Substitutions in an antibody Fv against an XRE family transcriptional regulator

The target is an XRE family transcriptional regulator from Morganellaceae, or possibly one domain of it. Its binding site is mostly helical surface, together with a short loop between helices. Nothing here rests on binding measurements; every structure and outcome is a computed prediction.

Target sequence: MQSSDRLRIEREKLGLTQIEIAKTCGVSYRTYCDYEAGKTEPKASFFAQLDEMGADVLFILTGQYSAKSNISVEEQKLIENYRAMSEESRLNMQAVGNVFAQSTSGKRIKNG

Starting Fv: VH: QVQLQESGPGLVKPSETLSLTCTVSGFSLKFKPSHWVRQAPGKGLEWLGVILSRGSTNYNTPFTSRLTISVDTSKNQFSLKLSSVTAADTAVYYCARLELIGIDHWGQGTLVTVSS VL: EIVLTQSPDFQSVTPKEKVTITCRASQSVGNSLHWYQQKPDQSPKLLIKHTSQSLSGIPSRFSGSGSGTDFTLTINSLEAEDAATYYCQQDKSLSRTFGQGTKLEIK

Backbone model:
């Protein structure tokens, strides 16, 4: 799968037609169609605009989904709370988190 | 689940402004196009317009002078205002999100009657 | 404005028959042509996107074909639940348009 195919995938996830995304990003319809066909590569400024629109630019460029697209609202709140903690509280949360993660894994002490 | 729900007055007087709100749950409006479509009784579907992820709008040509679509991302709502209505604007109004990954989402529709 | 003209406007059909509905565009829309189903008193539902792309949850008896200006929706073995109005819709232009609709009724 080429980056041009991943560009199309991200456009479709945004719900935008080719002419709409071209208009929004300030390029001609023909220029955008050339991007999705793999005939030319977009400038960095175009990818910056896609990022502002909520597209996963890391996925477009590399094929790997960004961490931002995999974090739930619940997880985001936990991260924000963690970052607001004192250094001592962060260390305590790390220790507690490790214990809880091990206790809920259900993992036995054998390797198969 | 993604859900869309139209709300607003069901009766509007001629020459006044028709105003509807679509309340959305299950996704954020900040980055997604949001559409209005209407259907006069016994008639076909008529696309009215869209507000895009950056806040710009595209309106169907006959409506460019009368139609305003706006979004309030803090309330996860988008709205329709159609000024100077006549009986020809009597229709069921749908708000919609058209996801190209395989599932479109439509509100249930709300009938707006333009009558004295 | 891109005008979409459907044919027929109305068709009375027998279950298990093959049904075709056509959509002609006043100018080329490439593959940017989509099909919707609307049952009585319900919101429209997307059946086929981009001329021929299948969608999850849509029965395989529905298929689309065509390109440019001439498009077809096919129902290969009609079921009673397929009684509805069908619309084509283009989004090649910034201003979307729908066809006038094709109503299918069961004999």
């Amino acid at each position: 799968m080429q980056s041009s195919d991943r560009l199309r995938i991200e456009r479709e996830k945004l719900g935008l037609t080719q002419i709409e995304i071209a208009k929004t990003c300030g390029v001609s319809y023909r220029t955008y169609c050339d991007y999705e066909a793999g005939k030319t590569e977009p400038k960095a400024s175009f990818f910056a605009q896609l990022d502002e629109m909520g597209a996963d630019v890391l996925f477009i460029l590399t094929g790997q989904y960004s961490a931002k697209s995999n974090i739930s609202v619940e997880e985001q709140k936990l991260i924000e709370n963690y970052r607001a903690m004192s250094e001592e509280s962060r260390l305590n949360m790390q220790a507690v988190g490790n214990v809880f993660a091990q206790s809920t894994s259900g993992k036995r002490i054998k390797n198969g | 689940q993604v859900q869309l729900q139209e709300s607003g007055p069901g009766l509007v007087k001629p020459s006044e402004t028709l105003s509807l709100t679509c309340t959305v749950s299950g996704f954020s409006l900040k980055f997604k196009p949001s559409h209005w479509v209407r259907q006069a009784p016994g008639k076909g579907l008529e696309w009215l317009g869209v507000i895009l992820s950056r806040g710009s709008t595209n309106y169907n040509t006959p409506f460019t002078s009368r139609l305003t679509i706006s979004v309030d991302t803090s309330k996860n709502q988008f709205s329709l205002k159609l000024s100077s209505v006549t009986a020809a604007d009597t229709a069921v109004y749908y708000c919609a999100r058209l996801e190209l990954i395989g599932i479109d989402h439509w509100g249930q529709g709300t009938l707006v009657t333009v009558s004295s | 404005e891109i005008v979409l003209t459907q044919s027929p406007d109305f068709q009375s059909v027998t279950p298990k028959e093959k049904v075709t509905i056509t959509c002609r565009a006043s100018q080329s829309v490439g593959n940017s042509l989509h099909w919707y189903q609307q049952k009585p008193d319900q919101s429209p539902k997307l059946l086929i996107k981009h001329t021929s792309q299948s969608l999850s949850g849509i029965p395989s008896r529905f298929s689309g074909s065509g390109s440019g200006t001439d498009f077809t929706l096919t129902i290969n073995s009609l079921e009673a639940e397929d009684a509805a109005t069908y619309y084509c819709q283009q989004d090649k232009s910034l201003s979307r348009t729908f066809g006038q609709g094709t109503k299918l009724e069961i004999k």

Binder residues are marked VH or VL, and numbering runs sequentially along each chain rather than following an antibody scheme. In the starting model, CDR-H1 lies against target K13 to L16, M53 and G54, while CDR-H3 covers target E12 and K13. CDR-H2 meets target E20, K23, T24, E52 and M53, and CDR-L3 reaches target T17, I19, E20, K23 and Y29. Each mutant is made from and compared with the best design so far, initially the starting Fv.

1. Does VL R96E reduce the binder's predicted affinity for the target? Result: Yes, affinity seems to decrease in the model. In CDR-L3, VL R96 forms a salt bridge with target E20, whereas the mutant cannot be placed reliably. Glutamate removes the positive partner and would set two acids side by side, which probably explains the loss. Arginine stays.

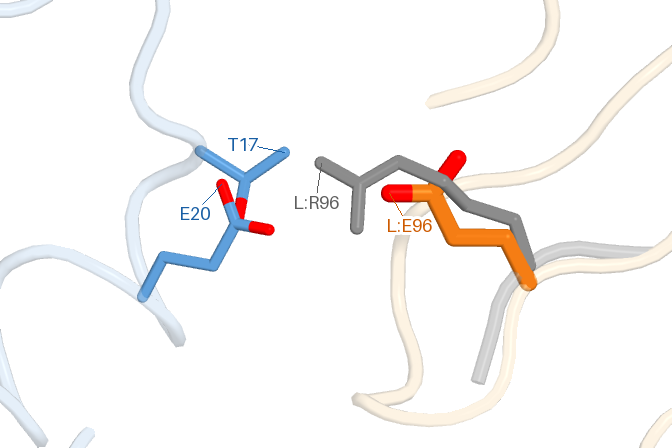
VL R96E laid onto the earlier design's pose, with the old side chain gray, the new one orange, and target T17 and E20 blue. Dashes in these pictures mark polar contacts in a single prediction; some don't hold up in repeat predictions, and the text doesn't count them.

2. Is the VL S93A mutant predicted to bind worse than the best design so far? Result: Yes, it is computed to be worse. This CDR-L3 serine only grazes target I19, and the alanine mutant has no dependable pose. So light a contact does not explain the result, though the hydroxyl may help shape the loop. Serine is retained.

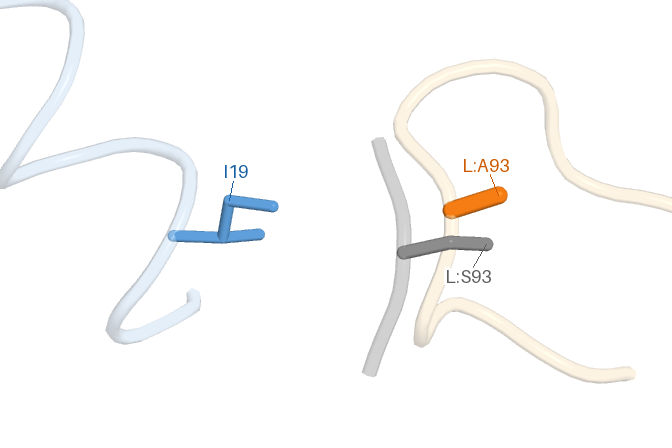
VL S93A beside target I19.

3. Imagine a binder that differs from the best design so far only by VL L94V. How would its modelled affinity compare? Result: Lower affinity is predicted. The CDR-L3 leucine rests against target I19, E20 and K23; with valine, the binding arrangement is uncertain. Valine is also hydrophobic, but may be too short to span this helical patch. Leucine stays.

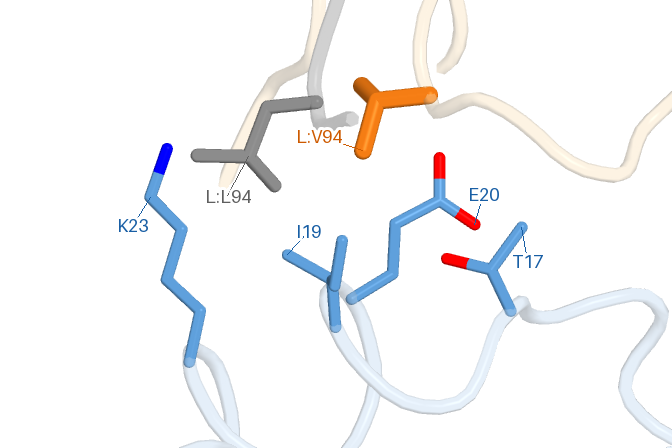
VL L94V with target T17, I19, E20 and K23.

4. Does VH I101L reduce the computed affinity? Result: Yes, affinity is expected to fall. In CDR-H3, VH I101 lies against target E12 and K13, while the mutant's contacts cannot be assigned with confidence. The two side chains share size and hydrophobicity, so the position of the branch probably matters. The substitution is dropped.

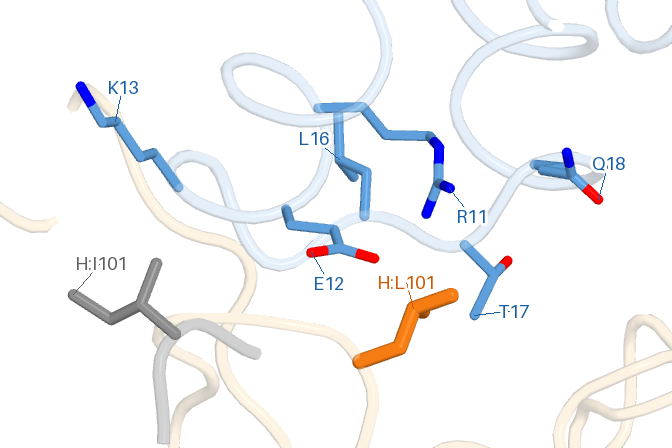
VH I101L overlaid on the earlier pose, with target R11, E12, K13, L16, T17 and Q18.

5. Is the VL R96Y mutant expected to bind worse than the best design so far? Result: Yes, the prediction is worse. Arginine pairs with target E20, but no trustworthy placement emerges with tyrosine. A bulky ring and a hydroxyl apparently cannot stand in for the positive charge, and arginine remains.

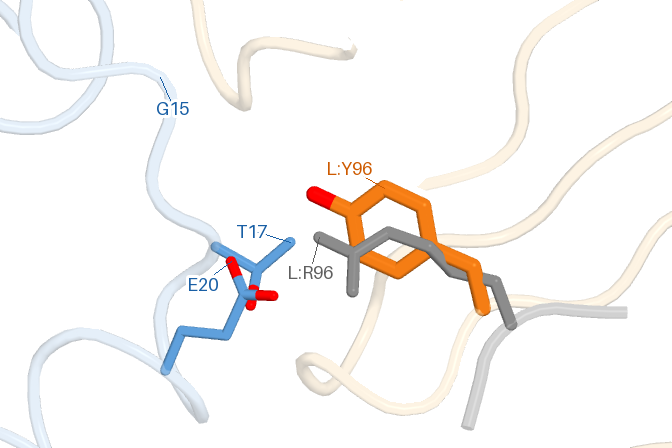
VL R96Y laid onto the earlier pose, near target G15, T17 and E20.

6. Suppose the only change is VL K49D. How would predicted affinity compare? Result: It is computed to be lower. This framework lysine makes no consistent contact with the target, and the mutant's position is unresolved, so direct contacts offer no explanation. Reversing the charge might disturb nearby loops or be unfavorable near acidic target residues. Lysine is kept.

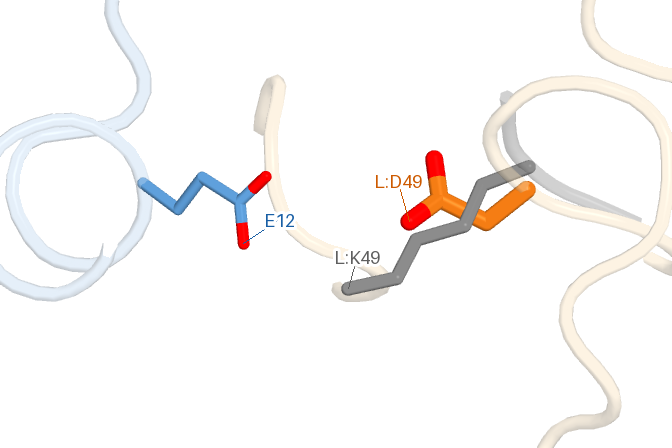
VL K49D superimposed on the earlier pose, with target E12.

7. Does VH L52N weaken predicted binding? Result: Yes, modelled affinity decreases. The CDR-H2 leucine sits against target E20, and the asparagine mutant yields no reliable complex. Even glutamate has a nonpolar stretch before its charged tip, which leucine may cover better than a polar amide can. Leucine stays.

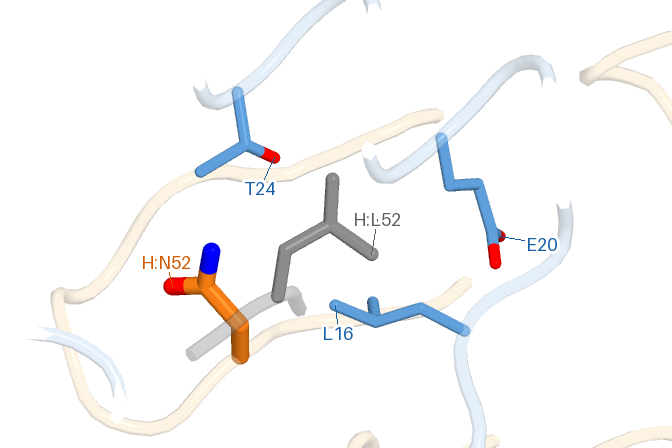
VH L52N overlaid on the earlier pose, with target L16, E20 and T24.

8. Is the VH I101R mutant a worse binder in the model than the best design so far? Result: Yes, it is predicted to be worse. Isoleucine's packing against target E12 and K13 gives way to an uncertain pose. Arginine could in principle pair with target E12, but this result and the leucine mutant both suggest a preference for a compact, beta-branched shape. Isoleucine remains.

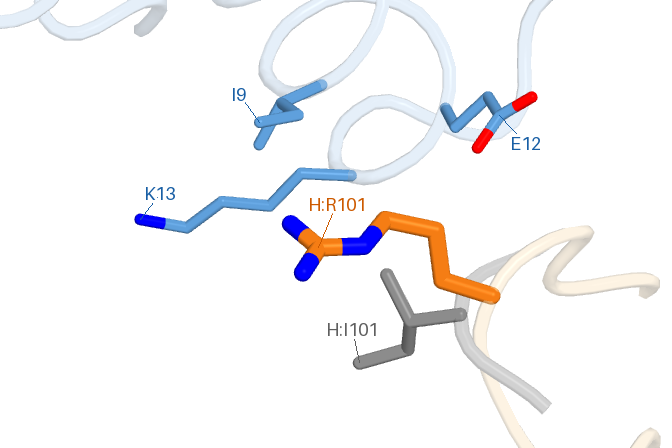
VH I101R with target I9, E12 and K13.

9. Imagine the best design so far with just VH S56I added. How would its computed affinity compare? Result: Higher affinity is predicted. The CDR-H2 serine has no lasting target contact, whereas isoleucine nestles against target K23 and T24. Covering their nonpolar portions plausibly outweighs the accompanying loss of packing between VH R54 and target T24. VH S56I is carried forward.

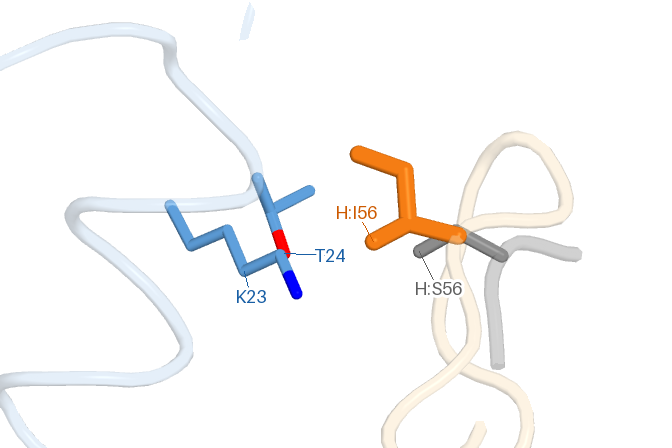
VH S56I beside target K23 and T24.

10. With VH I56 in place, does VL R96Y reduce predicted affinity? Result: Yes, computed affinity drops sharply. The parent has the salt bridge from VL R96 to target E20, and the tyrosine mutant again lacks a credible pose. Extra packing in CDR-H2 does not appear to make this charge pair dispensable. The substitution is discarded.

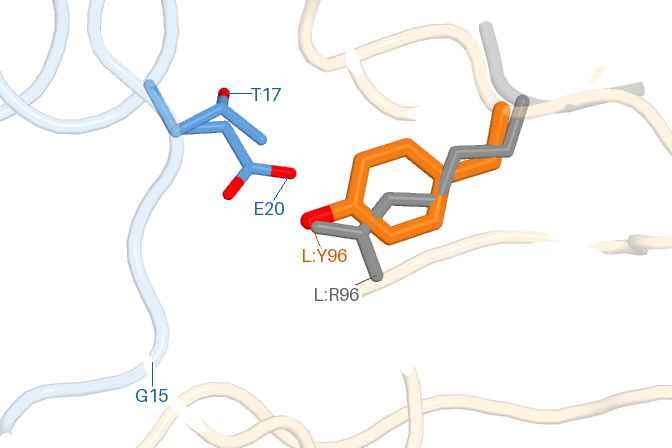
VL R96Y superimposed on the earlier design's pose, with target G15, T17 and E20.

11. Is the VL R96N mutant predicted to bind worse than the best design so far? Result: Yes, far worse in the model. Replacing the arginine that pairs with target E20 leaves the complex poorly defined. Asparagine can donate hydrogen bonds but is short and neutral, suggesting that polarity alone is insufficient. Arginine is kept.

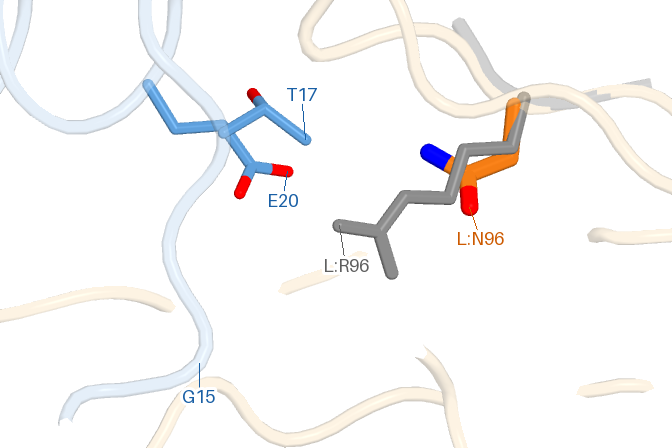
VL R96N laid onto the earlier pose, with target G15, T17 and E20.

12. Picture a mutant that differs only by VH S53Q. How would its modelled affinity compare? Result: It is expected to be higher. This CDR-H2 serine just brushes target T24 and M53. Glutamine hydrogen-bonds to the backbone of target L14 and packs against target L16 and M53. Nearby, VH L52 gains packing with target L16, and VH R54 with target T24 and M53. The longer side chain seems to fill a gap while giving its amide a partner. VH S53Q joins VH S56I.

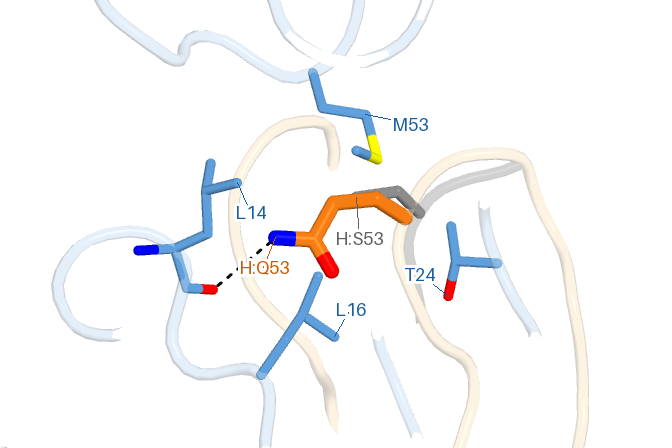
VH S53Q among target L14, L16, T24 and M53.

13. Does VL R96V lower the expected affinity? Result: Yes, a large decrease is predicted. Valine cannot reproduce arginine's salt bridge to target E20, and the mutant has no convincing placement. Acidic, aromatic, polar and aliphatic replacements have now all fared worse, pointing to a need for positive charge, reach or both. Arginine stays.

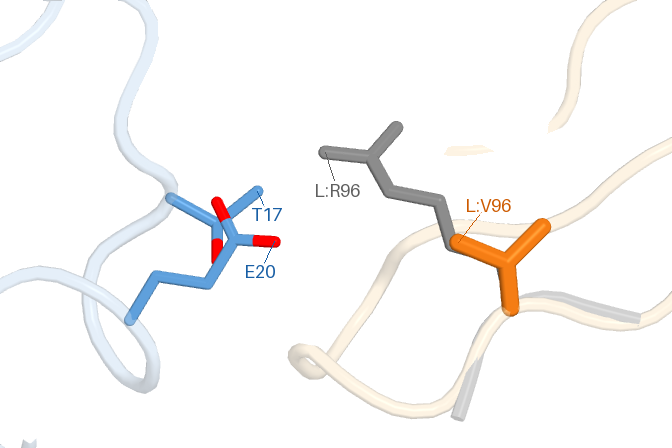
VL R96V overlaid on the earlier pose, with target T17 and E20.

14. Is the VH L100T mutant computed to bind worse than the best design so far? Result: No, the two are predicted to be comparable. At this stage the CDR-H3 leucine lies across target E12, G15, L16 and T17, whereas threonine only skims target E12 and G15. The reduced contact does not account for the steady outcome; perhaps that packing contributes little. The substitution is not adopted.

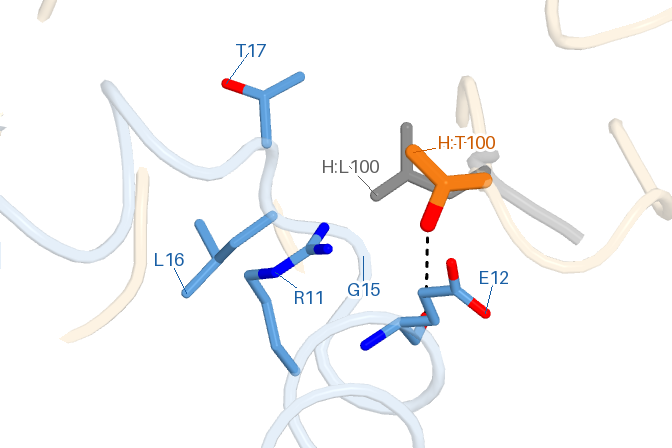
VH L100T with target R11, E12, G15, L16 and T17.

15. Imagine adding only VH N58F. How would predicted affinity compare? Result: It is roughly unchanged in the model. The CDR-H2 asparagine makes only glancing contact with target K23 in the best design so far. Phenylalanine packs against that lysine, and VH R54 gains a hydrogen bond to target Q49. However, target K23 loses its packing with VH I56 and its hydrogen bond to the VH T57 backbone. Gains and losses may cancel, and asparagine stays.

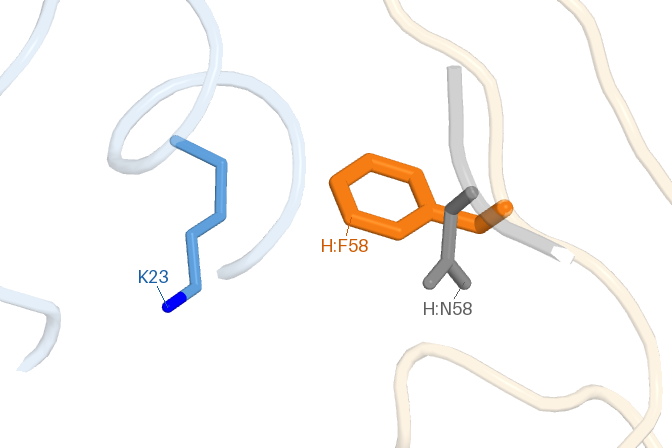
VH N58F beside target K23.

16. Does VH L98T reduce the binder's computed affinity? Result: No, affinity is predicted to increase. Leucine at this CDR-H3 position scarcely meets target G15, while threonine sits snugly against it. VH K32 gains packing with target L14, as does VH I56 with target T24. Meanwhile, VH F31 loses its packing with target M53 and G54, and VH L100 with target E12. A smaller side chain may let the binder settle closer to the target's loop, although these mixed changes leave the cause uncertain. VH L98T is carried forward.

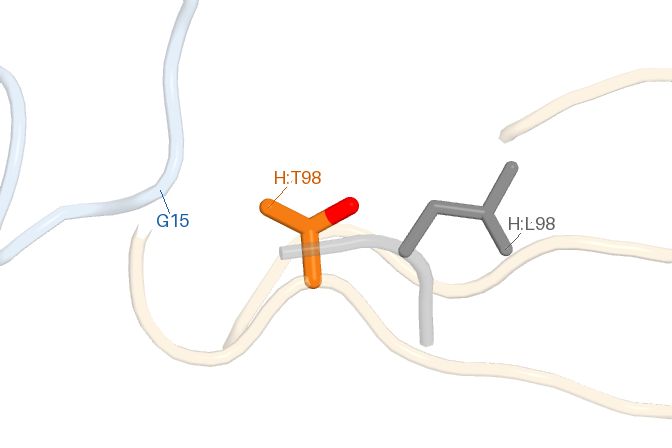
VH L98T beside target G15.

The best design overall combines VH S53Q, S56I and L98T. It is predicted to bind far better than the starting Fv, and its interface is modelled with confidence.

Final Fv: VH: QVQLQESGPGLVKPSETLSLTCTVSGFSLKFKPSHWVRQAPGKGLEWLGVILQRGITNYNTPFTSRLTISVDTSKNQFSLKLSSVTAADTAVYYCARTELIGIDHWGQGTLVTVSS VL: EIVLTQSPDFQSVTPKEKVTITCRASQSVGNSLHWYQQKPDQSPKLLIKHTSQSLSGIPSRFSGSGSGTDFTLTINSLEAEDAATYYCQQDKSLSRTFGQGTKLEIK

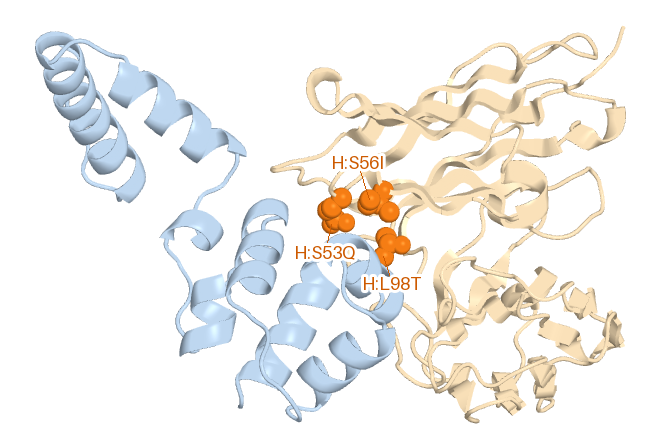
The whole final complex, with the target pale blue, the binder pale orange, and side chains that differ from the start as orange spheres.

What does this target want from a binder? The predictions favor arginine at VL 96, paired with target E20 and accompanied by hydrophobic packing: leucine at VL 94 against target I19, E20 and K23, and leucine at VH 52 against target L16 and E20. They also favor isoleucine at VH 56 over target K23 and T24, and glutamine at VH 53, long enough to reach the backbone of target L14. In CDR-H3, they prefer a compact threonine at VH 98 against target G15 and isoleucine at VH 101 against target E12.

VH K32, P33 and R54 and VL D91 and K92 also support the modelled interface, though no substitution tests them. VH N58 hydrogen-bonds to target K23 in the final model, but phenylalanine there, like threonine at VH 100, makes little predicted difference when tried.

The predictions argue against neutral or acidic residues at VL 96, a shorter side chain at VL 94, a polar one at VH 52, and leucine or arginine at VH 101. They also disfavor VL S93A and VL K49D, so a position with little direct contact should not be assumed free to change.